The target was a C2 domain-containing protein from the IRL clade.

Target sequence: MTRNGELKISLITARGFHNNDFIKDVNPYVIVKYTWAQTKVSRVSYAPTVYGTDPWWNDIFYFDTTNNCINVLQMKLYENATHKLIGIADIPLDSVFFVDSVPETDYQIFNDHGVYVGDIYVALAFTPHQED

Starting nanobody (both chains numbered sequentially, not by an antibody scheme): QVKLQQSGGGLVQPGGSLRLSCAASESFYDNSMVGWYRQAPGNQRELVATITGSGGTSYADSVKGRFTISRDNAKNTVYLQMNNLEPGDTAVYYCNLVDARGDGDPVSYWGQGTQVTVSS

A model of the two together, with the target as the first chain:
Amino acid sequence: MTRNGELKISLITARGFHNNDFIKDVNPYVIVKYTWAQTKVSRVSYAPTVYGTDPWWNDIFYFDTTNNCINVLQMKLYENATHKLIGIADIPLDSVFFVDSVPETDYQIFNDHGVYVGDIYVALAFTPHQED
Amino acid sequence: QVKLQQSGGGLVQPGGSLRLSCAASESFYDNSMVGWYRQAPGNQRELVATITGSGGTSYADSVKGRFTISRDNAKNTVYLQMNNLEPGDTAVYYCNLVDARGDGDPVSYWGQGTQVTVSS
Repeated sequence: MTRNGELKISLITARGFHNNDFIKDVNPYVIVKYTWAQTKVSRVSYAPTVYGTDPWWNDIFYFDTTNNCINVLQMKLYENATHKLIGIADIPLDSVFFVDSVPETDYQIFNDHGVYVGDIYVALAFTPHQED
Repeated sequence: QVKLQQSGGGLVQPGGSLRLSCAASESFYDNSMVGWYRQAPGNQRELVATITGSGGTSYADSVKGRFTISRDNAKNTVYLQMNNLEPGDTAVYYCNLVDARGDGDPVSYWGQGTQVTVSS
């Protein structure tokens, strides 16, 4: 199910936020959590204009999967100005542990009331550690 | 609990340069983001630049090519190098640390603010 190695996460873009009453200015950043000890923060998204343009990051994160049973990566999106939660996307890792690469795929974002607020676009790659 | 101590700033003529510093009491750069914001009188606070633990940066369009954010991990300090300053850059500049170490929402810390004045 899980494997020991390096997990590469490509955070690309998110879409659909302009249809949401809870999101006024969309320059979000993302907190990416693999384990308690392996949590990363993305840069604030690029948005040439926040009123009509989807946020994009093109950020890359690496996690060490050694001795971990975690098979879901959590992404929490926050508003830049208020630091309030926009929503959460759970990224299943079973496929990338099986096939080593998952191309850019959309994952649904739900707010803290369970309401769909948009999609986050993520690619996954896995490089096993060499056995000794 | 994290404290941010700002330094730098002051009065400069148009076209001049300043470097702002923001020293953190603890190192959180792997699971943190540091940003510079500015606020002119009568305006809302606006983002200027950010840097993450992985070194990713982001800049407001109004400062691209003139401002550079950087960090010194040994000193737990983030810098904003401001070149070719214009009167429109006059503001109080604040550094902000977003700390994502806990299980809950990130905790945001703010520096005390540093006045930058660009006058002809």

All structures, and every gain, loss or lack of change described here, were computed rather than measured.

## Design 1: Ser108→Glu

Ser108, in the binder's CDR3, hydrogen-bonded to the target's loop residue His83 and rested against it. The mutation to glutamate was expected to enhance affinity, and this design became the parent sequence. Glu108 made the same contacts, so the gain may reflect a carboxylate being a better partner for histidine.

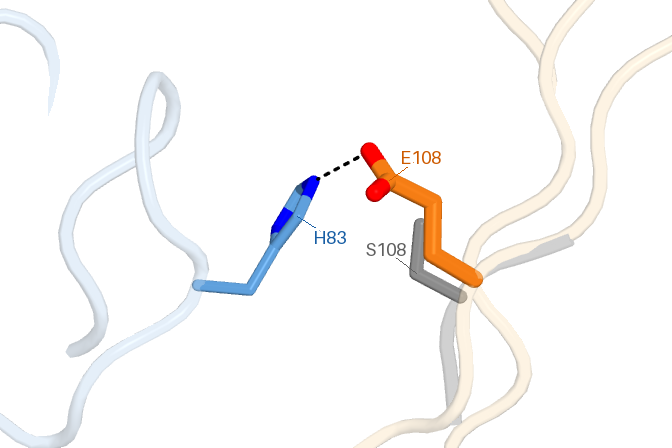
Ser108→Glu beside His83, with the old side chain gray, the new one orange and target residues blue. Dashes in these pictures mark polar contacts in a single prediction; the text follows the consensus of the predictions, so the two can differ.

## Design 2: Ala100→Val

Ala100 in CDR3 lay against Ile31 on a target strand. With valine, the modelled interaction got stronger, and the mutation was kept. Val100 reached both Ile31 and the target's Val41, probably filling out a hydrophobic patch, although the binder's Thr52 lost touch with the target's Ser42.

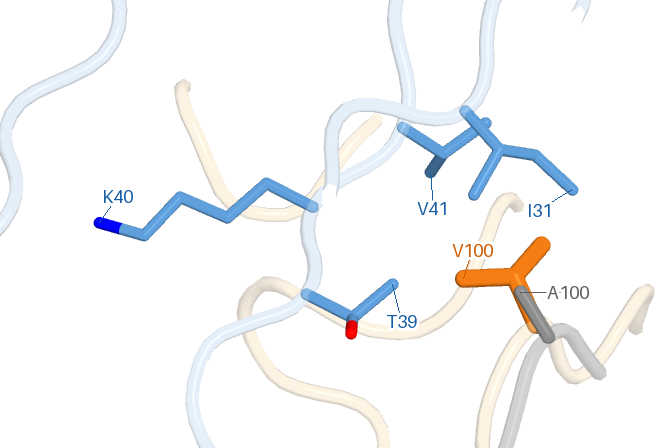
Ala100→Val with target Ile31, Thr39, Lys40 and Val41.

## Design 3: Met33→Gly

Met33 in CDR1 nestled against the target's Tyr29, Val41 and Val44. The glycine design scored far below the parent sequence. Gly33 only grazed Val41, while the binder's Val100 lost Val41 and its Asp103 lost a backbone hydrogen bond with the target's Lys76. Removing the side chain likely left a hollow over nonpolar surface.

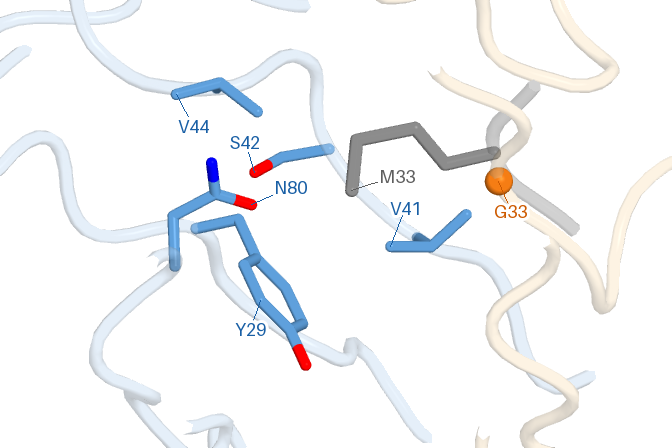
Met33→Gly with target Tyr29, Val41 and Val44.

## Design 4: Pro106→Glu

Pro106 in CDR3 sat on the target's strand residues Ile31 and Tyr78. Glutamate here was expected to reduce affinity sharply. The complex could not be modelled with confidence, so any explanation is tentative: a flexible, charged residue may replace neither proline's nonpolar ring nor its restraint on the loop.

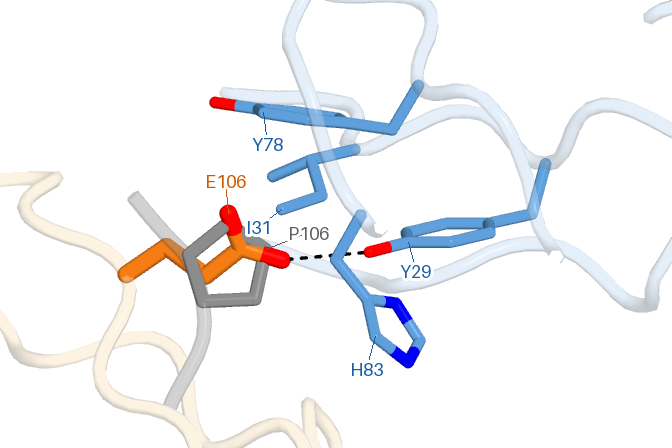
Pro106→Glu with target Tyr29, Ile31, Tyr78 and His83.

## Design 5: Thr50→Leu and Tyr59→Phe

In CDR2, Thr50 brushed the target's Val44 and Tyr59 brushed its Tyr46. Together the mutations left predicted affinity about level, and neither was kept. Leu50 settled against Val44, but Phe59 found no stable partner, and the binder's Ser58 and Asp103 lost their contacts with Tyr46 and Lys76. The extra packing brought no evident net benefit.

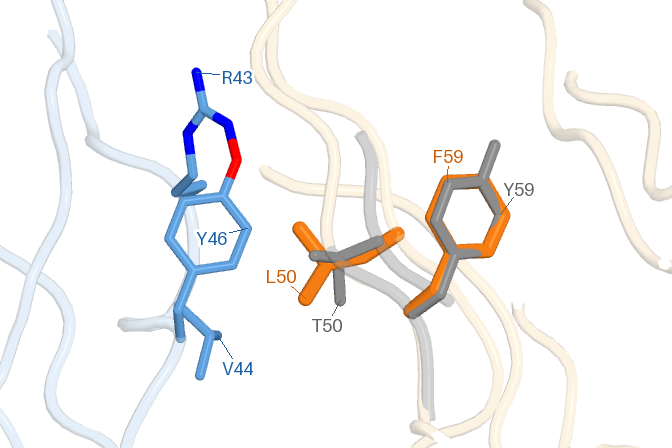
Thr50→Leu and Tyr59→Phe with target Arg43, Val44 and Tyr46.

## Design 6: Thr57→Tyr

Thr57 in CDR2 hydrogen-bonded through its backbone to the target's Arg43. Tyrosine scored about even with the parent sequence and was not adopted. The bond survived, as suits one that needs no particular side chain. Elsewhere, the binder's Ser54 met the target's Phe61, and its Asp30 let go of the target's Lys40 and Val41.

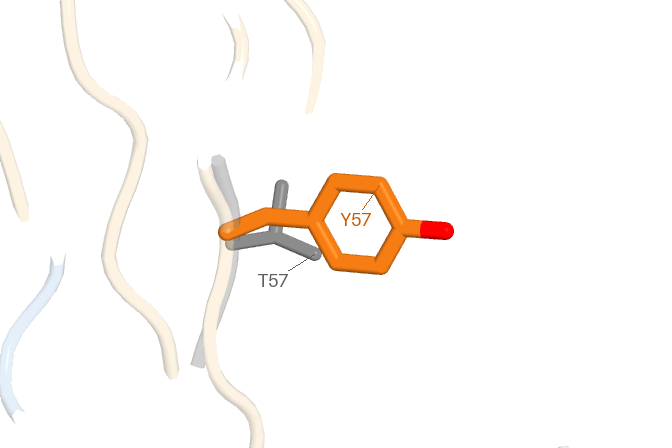
Thr57→Tyr, with no target residue near enough to draw.

## Design 7: Glu108→Tyr

The binder's Glu108, hydrogen-bonded and packed against the target's His83, was mutated to tyrosine. The modelled interaction got much weaker. Tyr108 still leaned on His83 but hydrogen-bonded to the target's Tyr29 instead. The binder's Asp30 lost its contacts, and gains elsewhere, including a salt bridge from its Asp105 to the target's Lys76, did not compensate. The missing bond to His83 and the ring's bulk were plausible causes.

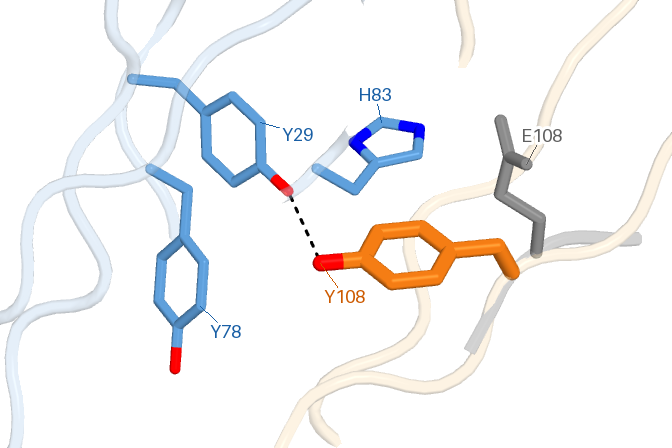
Glu108→Tyr with target Tyr29, Tyr78 and His83.

## Design 8: Asp30→Trp and Glu108→Val

Asp30 in CDR1 formed a salt bridge with the target's Lys40 and a backbone hydrogen bond with its Val41, while Glu108 bonded to His83. This pair of mutations scored below the parent sequence. Trp30 and Val108 still touched Lys40 and His83 respectively, but without those polar bonds, and neighboring contacts shifted. Either mutation could have been responsible, though losing the His83 bond echoed design 7.

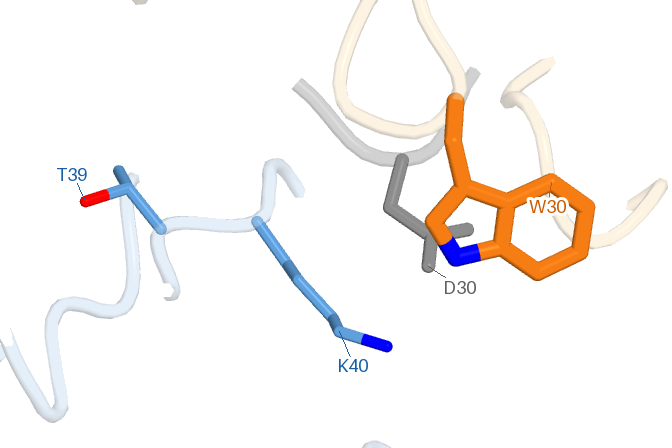
Asp30→Trp with target Thr39 and Lys40.

## Design 9: Gly56→Lys

Gly56 in CDR2 made only glancing contact with the target's Arg43 and Asp59. Lysine was expected to leave affinity much as it was, so the parent sequence stood. Lys56 lay against both and formed a salt bridge with Asp59, while the binder's Ser58 lost Tyr46. Nearby positive Arg43, or competition from water, may have offset the new charge pair.

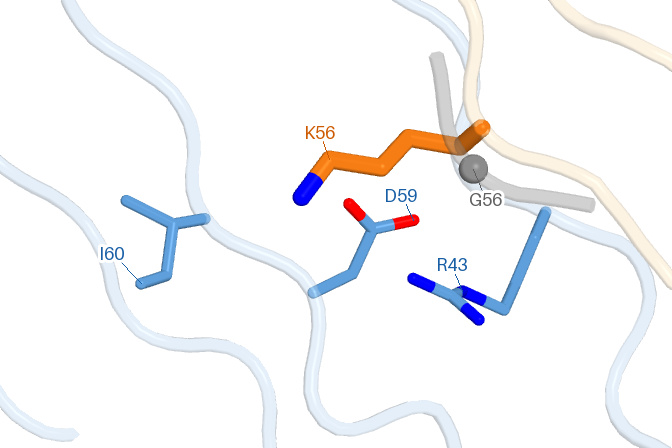
Gly56→Lys with target Arg43, Asp59 and Ile60.

## Design 10: Tyr59→Phe

The binder's Tyr59, in light contact with the target's Tyr46, was now mutated alone. The modelled interaction hardly changed, and tyrosine was retained. As in design 5, Phe59 had no lasting partner and the Ser58 and Asp103 contacts disappeared, suggesting that these and the hydroxyl contributed little.

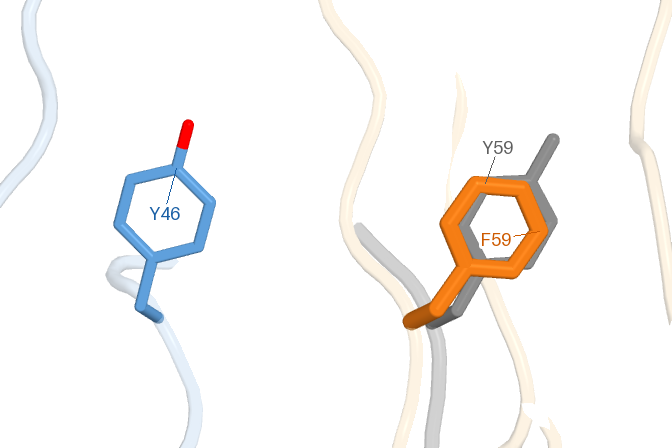
Tyr59→Phe with target Tyr46.

## Design 11: Met33→Glu

Glutamate replaced the binder's Met33, which covered the target's Tyr29, Val41 and Val44. A large drop in affinity was predicted. No reliable binding arrangement emerged, but burying a charge against these largely nonpolar residues would probably be costly.

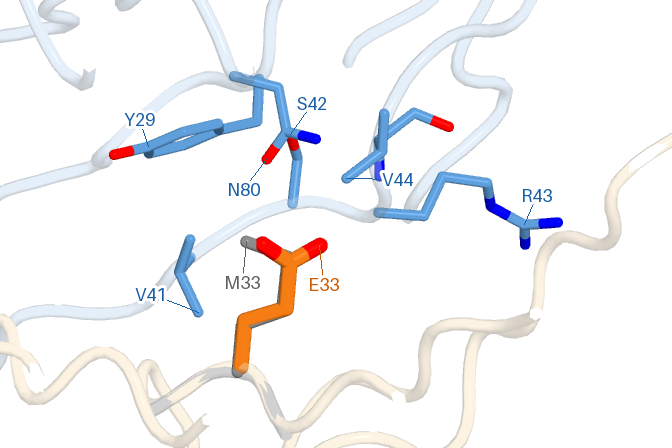
Met33→Glu laid onto the earlier design's pose, with target Tyr29, Val41 and Val44.

## Design 12: Pro106→Trp

The binder's Pro106, resting on the target's Ile31 and Tyr78, was mutated to tryptophan. This design scored far below the parent sequence. Its placement on the target was too uncertain to assign contacts. Since a large hydrophobic residue fared poorly, as glutamate had, proline's compact shape or rigidity probably mattered.

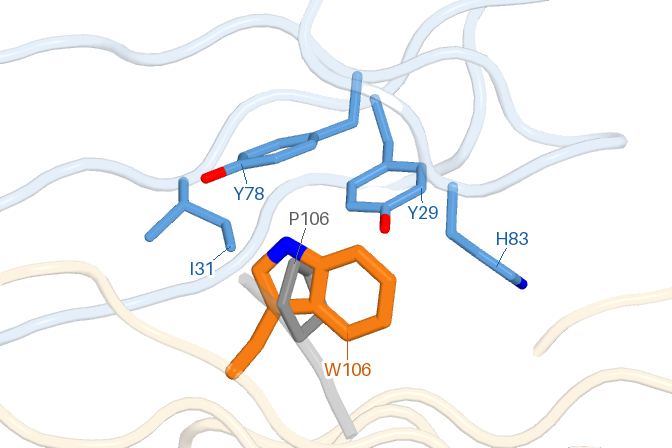
Pro106→Trp with target Tyr29, Ile31, Tyr78 and His83.

## Design 13: Asn31→Asp and Ser58→Thr

Asn31 in CDR1 skimmed the target's Thr39. Ser58 in CDR2 hydrogen-bonded to the backbone of the target's Val44 and touched Tyr46. The modelled interaction got stronger, and both mutations entered the parent sequence. Asp31 still only skimmed Thr39, while Thr58 kept the hydrogen bond and packed against Val44 rather than Tyr46. The binder's Asp30 lost Lys40 and Val41. Threonine's added methyl may have helped, but neither mutation was tested alone.

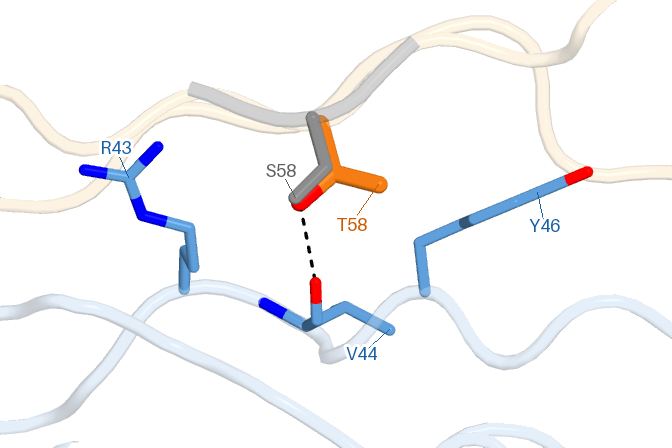
Ser58→Thr with target Arg43, Val44 and Tyr46.

## Design 14: Val100→Leu

The binder's Val100 spanned the target's Ile31 and Val41. Mutating it to leucine was expected to reduce affinity, so valine stayed. Leu100 touched the same residues, leaving the decline unexplained by contacts. Valine may simply have fitted best, with alanine too short and leucine too long.

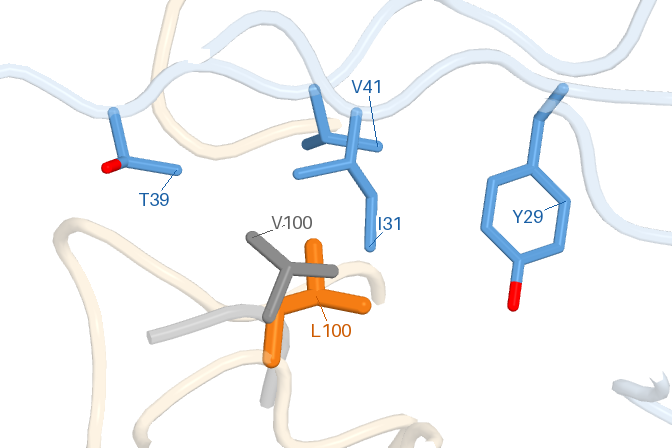
Val100→Leu with target Tyr29, Ile31, Thr39 and Val41.

## Design 15: Gly56→Asn

The binder's Gly56, just within reach of the target's Arg43 and Asp59, became asparagine. The design scored on a par with the parent sequence and was set aside. Asn56 touched and hydrogen-bonded to both residues. As with lysine, polar bonds here may only have replaced bonds to water.

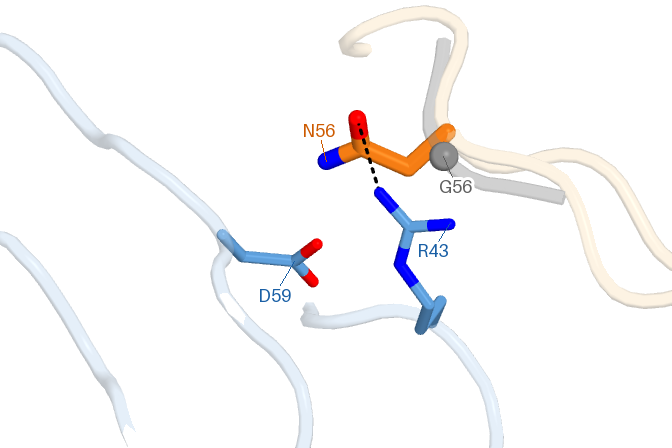
Gly56→Asn with target Arg43 and Asp59.

## Design 16: Met33→Gln and Thr52→Leu

The binder's Met33 lay on the target's Tyr29 and Val44, and Thr52 in CDR2 lay on its Val41. With both mutated, the modelled interaction got far weaker. Leu52 extended its packing to the target's Ser42 and Arg43, but Gln33 only brushed its surroundings. Losing methionine's nonpolar fit would agree with designs 3 and 11, although Leu52 could also have contributed.

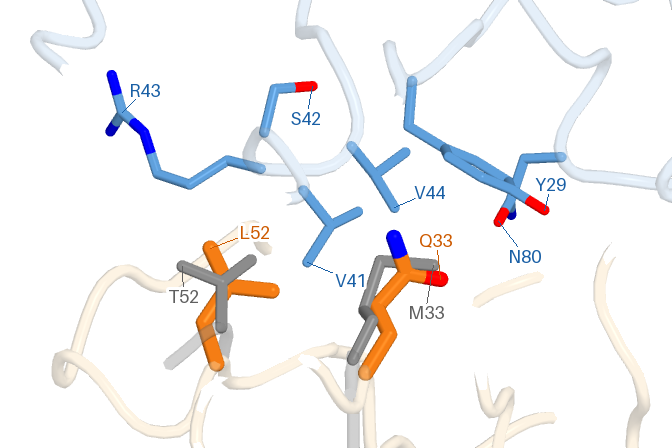
Met33→Gln and Thr52→Leu with target Tyr29, Val41, Ser42, Arg43 and Val44.

## Design 17: Asp105→Glu

Asp105 in CDR3 touched and hydrogen-bonded to the target's Tyr78. Predicted affinity was essentially unchanged with glutamate, and aspartate was kept. Glu105 preserved both interactions, suggesting that either carboxylate could reach the tyrosine.

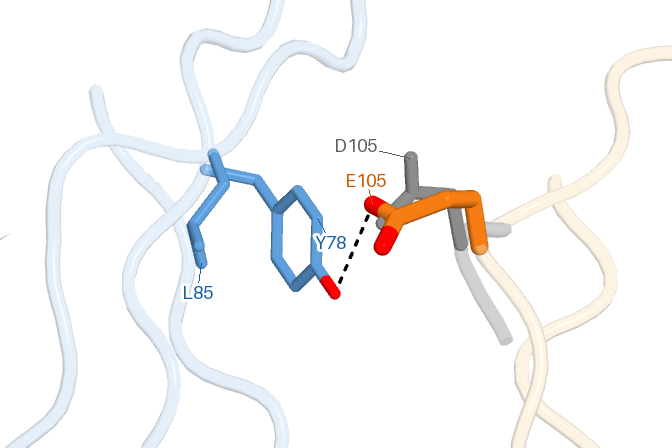
Asp105→Glu with target Tyr78 and Leu85.

## The final design

Design 13 was the best overall, carrying Asn31→Asp, Ser58→Thr, Ala100→Val and Ser108→Glu. It scored far above the starting nanobody, and its interface was predicted with confidence.

Final sequence: QVKLQQSGGGLVQPGGSLRLSCAASESFYDDSMVGWYRQAPGNQRELVATITGSGGTTYADSVKGRFTISRDNAKNTVYLQMNNLEPGDTAVYYCNLVDVRGDGDPVEYWGQGTQVTVSS

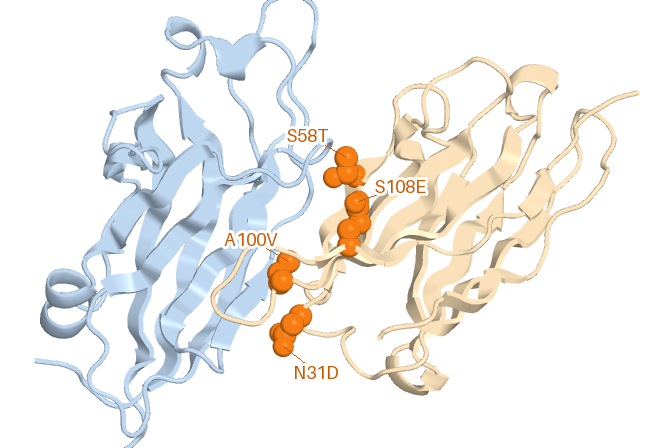
The final complex, with the target pale blue, the binder pale orange and side chains that differ from the start as orange spheres.

## What the target wants from a binder

The predictions favored close-fitting nonpolar side chains over the target's Tyr29, Ile31, Val41, Val44 and Tyr78: methionine at binder position 33, valine at 100 and proline at 106. The binder's Thr50, Thr52 and Val98 added further packing.

Among polar contacts, they favored glutamate at 108 against the target's His83 and either acidic residue at 105 against Tyr78. Thr58, favored together with Asp31, bonded to the backbone of the target's Val44, and framework Tyr37 bonded to its Asn80, though Tyr37 was never varied.

The predictions argued against shrinking Met33 or making it polar, replacing Pro106, lengthening Val100, or giving up the hydrogen bond from 108 to His83. Mutations at binder positions 56, 57 and 59 made little predicted difference, even when they added contacts.